The target is a bacterial glutathione S-transferase. Its site is a largely helical surface, where aromatic and aliphatic side chains lie among charged groups and adjoining loops.

Target sequence: MLYLAEKFGKFVPTEPAQRAQVLNWLFWLQGSAPYLGGGFGHFYAYAPEKFEYPINRFTMEAKRQLDVLDKELGRNQYLGGDEYTIADMATWTWYGGLVLGRLYDAAEFLQVDEYKNLQRWAKAIDAREAVQRGRIVNRSWGEDYEQVVERHSAADIDSVLALKP

Starting binder, a helical miniprotein of 84 residues: MRRRSRRRLRRIFLRAFLLSLPILMVEISPGDAELLKEVARELKRALRAMLDDDDDDDDDDDDDAEEIRLAMEGIEEYVDEYSR

All structures here are predicted, and every statement about binding is computed from them rather than measured. Each mutant is made from the incumbent, the best binder so far.

The first mutant combines R11Q and E27Y, and computed binding goes down sharply. On binder helix 1, Arg11 has no stable partner, but Glu27 lies against target Phe11, Met89 and Ala130, hydrogen-bonds to Tyr84 and forms a salt bridge with Arg128. Tyrosine cannot supply that negative charge, which may explain why the mutant cannot be placed reliably on the target.

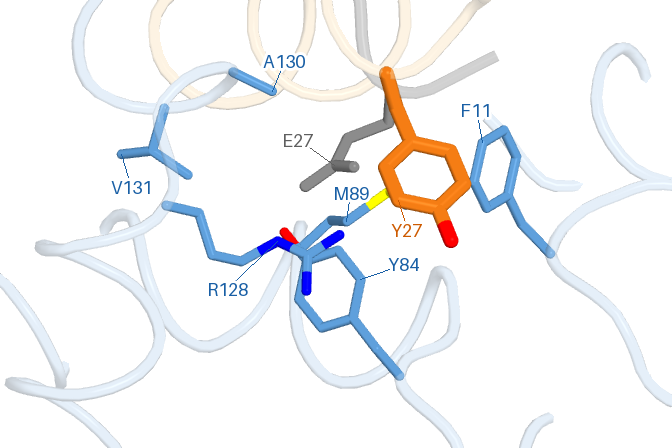
E27Y is shown with the old side chain in gray, the new in orange, and target residues including Tyr84 and Arg128 in blue. Only one of the repeated predictions is pictured each time, with dashes for its possible hydrogen bonds; only those that persist from model to model count as bonds in the text.

Pairing E27M with L70E is computed to be highly unfavorable. No dependable binding mode emerges. Methionine could preserve the nonpolar contacts of binder Glu27, but not its polar bonds. Binder Leu70, on helix 3, does not engage the target, although a charge there might disturb the fold.

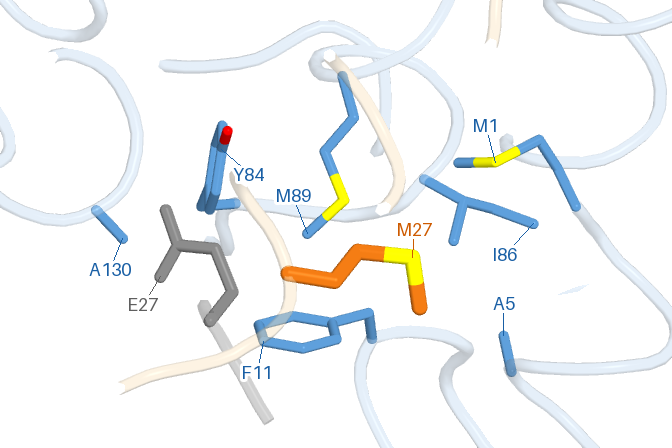
E27M is shown with target Phe11, Tyr84 and Met89.

With S5R and E77A, computed binding hardly moves, and the starting design remains the incumbent. Binder position 5 loses a glancing contact with target His42, while position 77 trades a salt bridge to target Arg139 for a light touch on Ala154. That bridge appears dispensable.

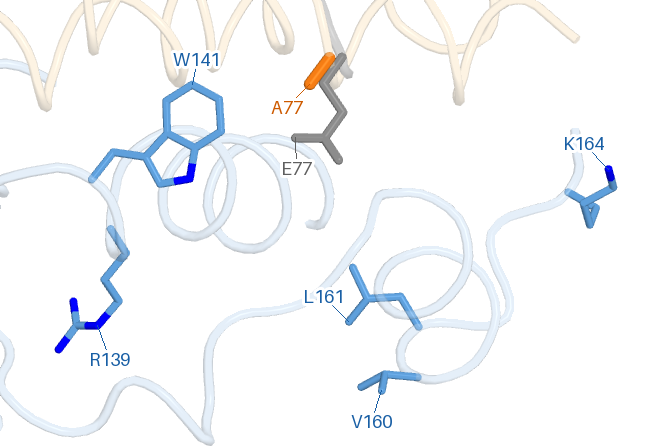
E77A appears with target Arg139 and Trp141.

The L24R, V39A mutant is expected to be a far weaker binder. Binder Leu24 nestles among target Met1, Leu4, Phe11, Ile86 and Met89, and Val39 on binder helix 2 meets target Phe8. Putting a charge into this greasy patch while trimming a nearby side chain plausibly accounts for the mutant's uncertain placement.

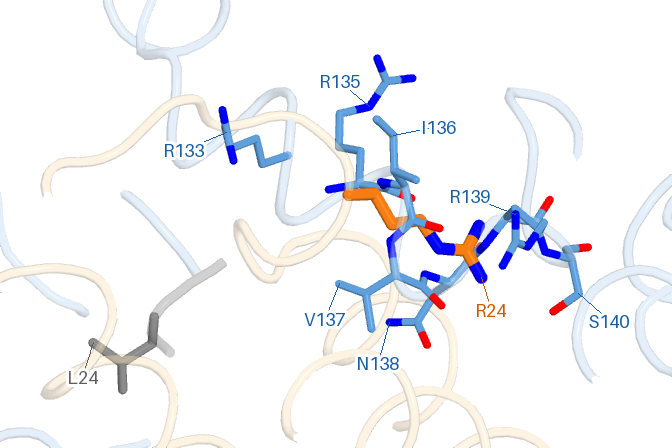
L24R is overlaid on the earlier design's pose, with target Arg133, Arg135 and Val137 drawn.

Computed binding goes up with I12E and A16M, both on helix 1. Binder Ile12 rests on target Tyr46, whereas Glu12 lies against target Trp94 and Tyr104 and hydrogen-bonds to the latter. Binder Met16 keeps alanine's contact with target Trp94 and extends to Thr93 and Leu103. The hydrogen bond, the longer nonpolar reach or both may be responsible. This mutant becomes the incumbent.

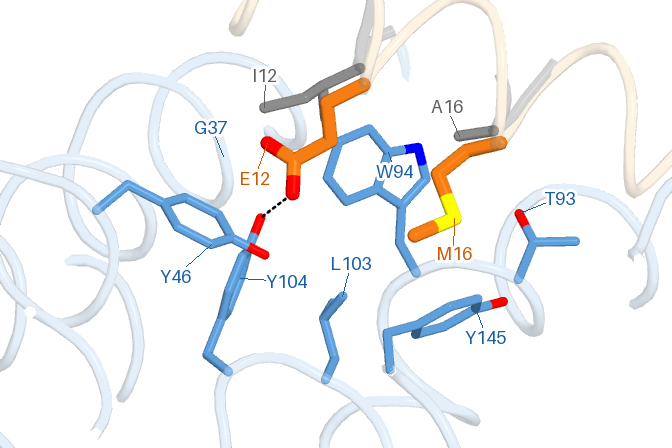
I12E and A16M are shown with target Tyr46, Trp94, Leu103 and Tyr104.

V26R with E27N sends computed binding steeply down. Binder Val26 lies against target Ala130 and Arg133, so an arginine there could face repulsion, while the shorter, neutral Asn27 cannot form the salt bridge to target Arg128. Either could explain why no convincing complex is predicted.

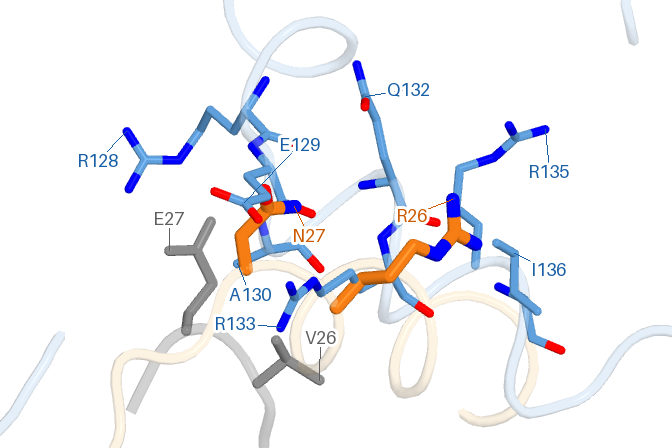
E27N and V26R are overlaid on the earlier design's pose, with target Arg128, Ala130 and Arg133.

Together, P22A and E38D are computed to be favorable, and both join the incumbent. Binder position 22 still meets target Gly134 and Val137, and position 38 still meets target Phe8, so the contacts do not explain the gain. Removing proline may steady helix 1, since alanine can donate a backbone hydrogen bond.

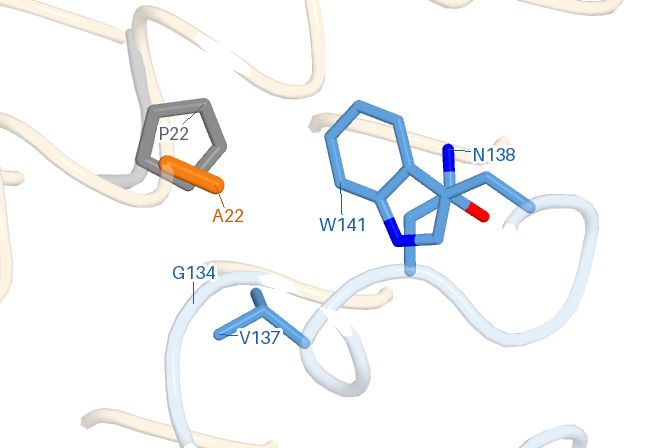
P22A is shown beside target Gly134 and Val137.

A mutant carrying E42A and E81R is expected to bind much more weakly. Glu42, on binder helix 2, hydrogen-bonds to target Tyr3, pairs with the charge of Lys7 and leans on Phe8. Alanine does none of this, and binder Arg81 loses a faint contact with target Ala154. The binder shifts, giving up contacts with target Lys10 and Gly134, as though an anchor had been removed.

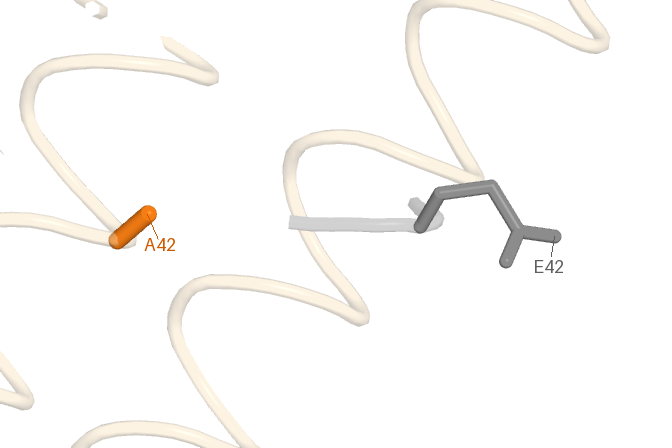
E42A is shown with the old binder superimposed on the new pose.

E81Y and Y82D, neighbors on helix 3, are computed to be strongly unfavorable as a pair. Binder Tyr81 settles against target Ala154 and hydrogen-bonds to Asp158, but Asp82 abandons the packing and hydrogen bond that Tyr82 makes with target Arg133. The new ring apparently cannot replace the old one.

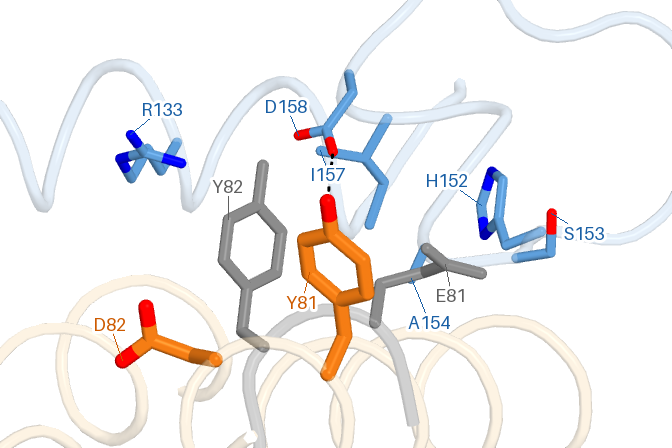
Y82D and E81Y appear with target Arg133, Ala154 and Asp158.

When L21F accompanies Y82D, computed binding again goes far down. Binder position 21 moves from target Met1 to Leu4, position 82 lets go of the target, and the whole binder changes its seating. The shared loss of binder Tyr82 is the likeliest cause, though it is not tested alone.

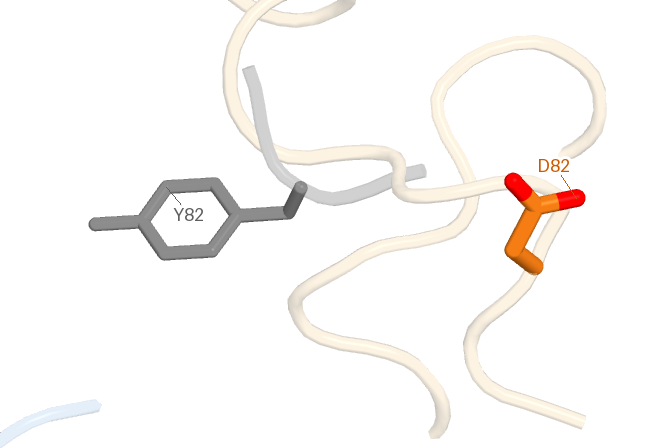
Y82D is shown with the old binder laid over the new pose.

E12I with G74A leaves computed binding about level, so the incumbent stands. Binder Ile12 retains contact with target Trp94 and Tyr104 without the hydrogen bond, while Ala74 on binder helix 3 reaches target Trp141. Either that bond matters little or the added packing offsets its loss.

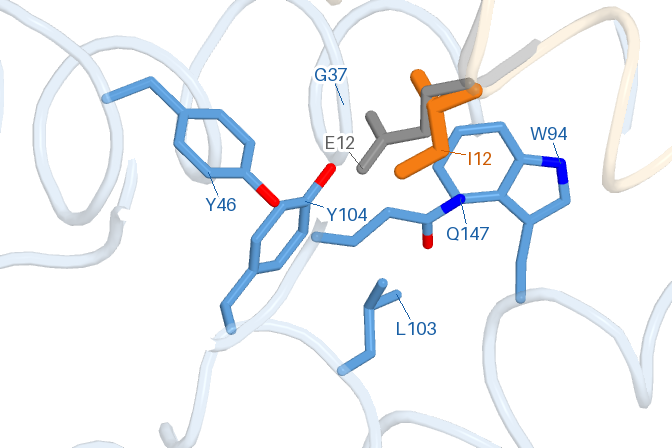
E12I is shown with target Tyr46, Trp94 and Tyr104.

The combination of R15K and L24F is expected to give a weaker binder. Binder Lys15 exchanges a hydrogen bond to target Ser140 for one to Asn138. Binder Phe24 stays in the nonpolar patch but touches target Ala5 instead of Phe11, and binder Glu42 loses its hydrogen bond to target Tyr3. The rigid ring may fit less well than leucine, although the lysine could also contribute.

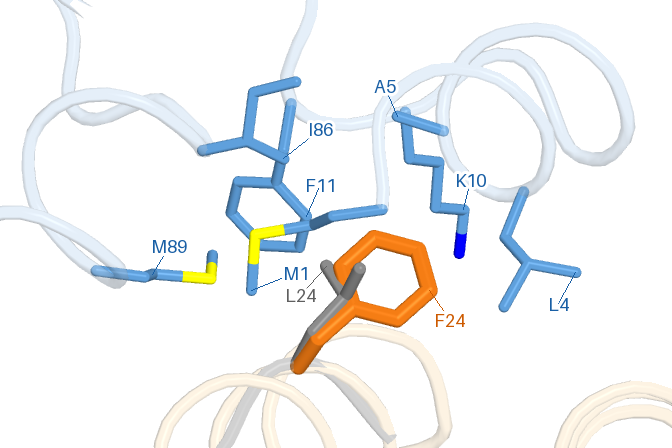
L24F is shown among target Met1, Leu4, Ala5, Phe11, Ile86 and Met89.

For S5R with E27Y, computed binding goes down drastically, and the binder's position becomes uncertain. Because S5R was tolerated in an earlier pair, suspicion falls on losing the bonds from binder Glu27 to target Tyr84 and Arg128.

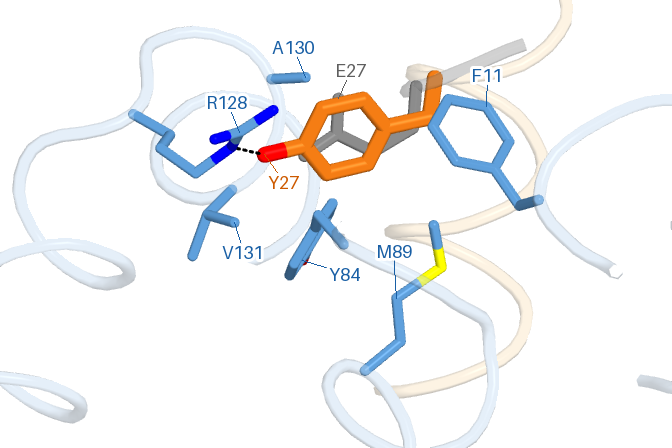
E27Y appears with target Phe11, Tyr84 and Arg128.

Combining S5T and E42A is computed to be very unfavorable. Binder Thr5 sits more closely against target His42, but Ala42 releases target Tyr3, Lys7 and Phe8, and the binder slips again. A similar result with a different companion mutation strengthens the inference that Glu42 holds helix 2 in place.

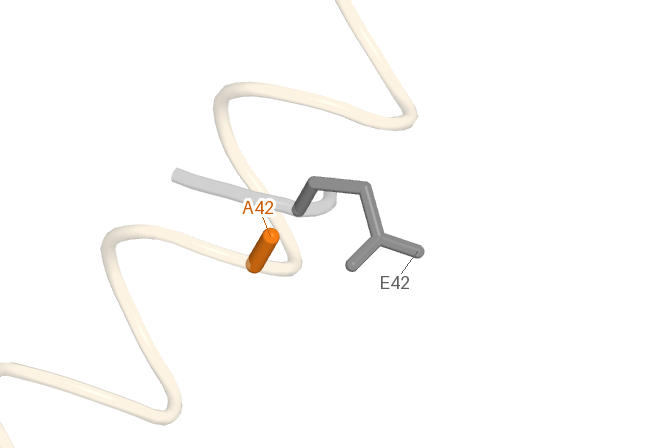
E42A is drawn with the old binder overlaid on the new pose.

The F13H, A46I mutant is expected to be a stronger binder and becomes the incumbent. Binder His13 keeps phenylalanine's contacts with target Pro34 and Trp94 but loses Ala33. On binder helix 2, Ile46 reaches target Tyr3 and Leu4, where alanine had no lasting contact, and neighboring binder Arg45 gains a hydrogen bond to Tyr3. Filling this space is a plausible source of the gain, though the mutations are not separated.

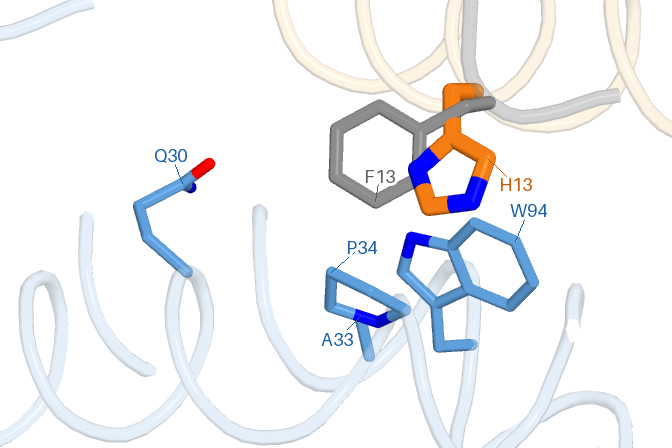
F13H is shown with target Ala33, Pro34 and Trp94.

This incumbent is the best design overall. It carries I12E, F13H, A16M, P22A, E38D and A46I, has a confidently predicted interface, and is expected to bind far more strongly than the starting design.

Final sequence: MRRRSRRRLRREHLRMFLLSLAILMVEISPGDAELLKDVARELKRILRAMLDDDDDDDDDDDDDAEEIRLAMEGIEEYVDEYSR

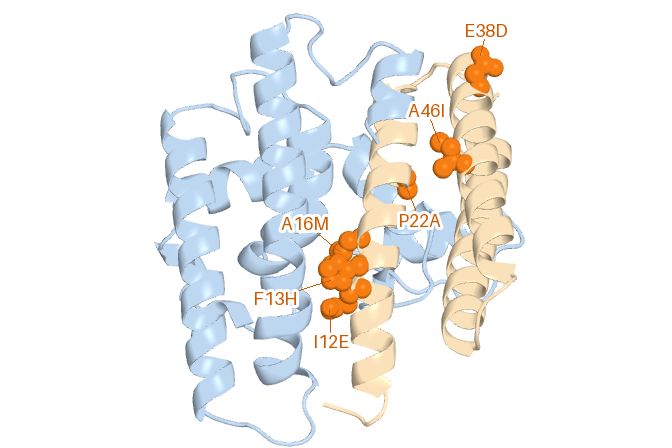
The final complex is shown with the target in pale blue, the binder in pale orange, and side chains that differ from the start as orange spheres.

For this target, the predictions favor a largely nonpolar face on helix 1, secured by specific polar bonds. On that helix they favor leucine at 24 for the patch around target Leu4, Phe11 and Met89, and glutamate at 27 for target Tyr84 and Arg128. The other helices appear to support it through glutamate at 42, facing target Tyr3 and Lys7, and tyrosine at 82, against target Arg133.

Longer nonpolar side chains at binder positions 16 and 46, and alanine in place of proline at 22, accompany predicted gains, each alongside a second mutation. Positions 5, 12 and 77 seem more permissive. The predictions argue against a charge or an aromatic ring at 24, aspartate at 82, and removing the carboxylate at either 27 or 42.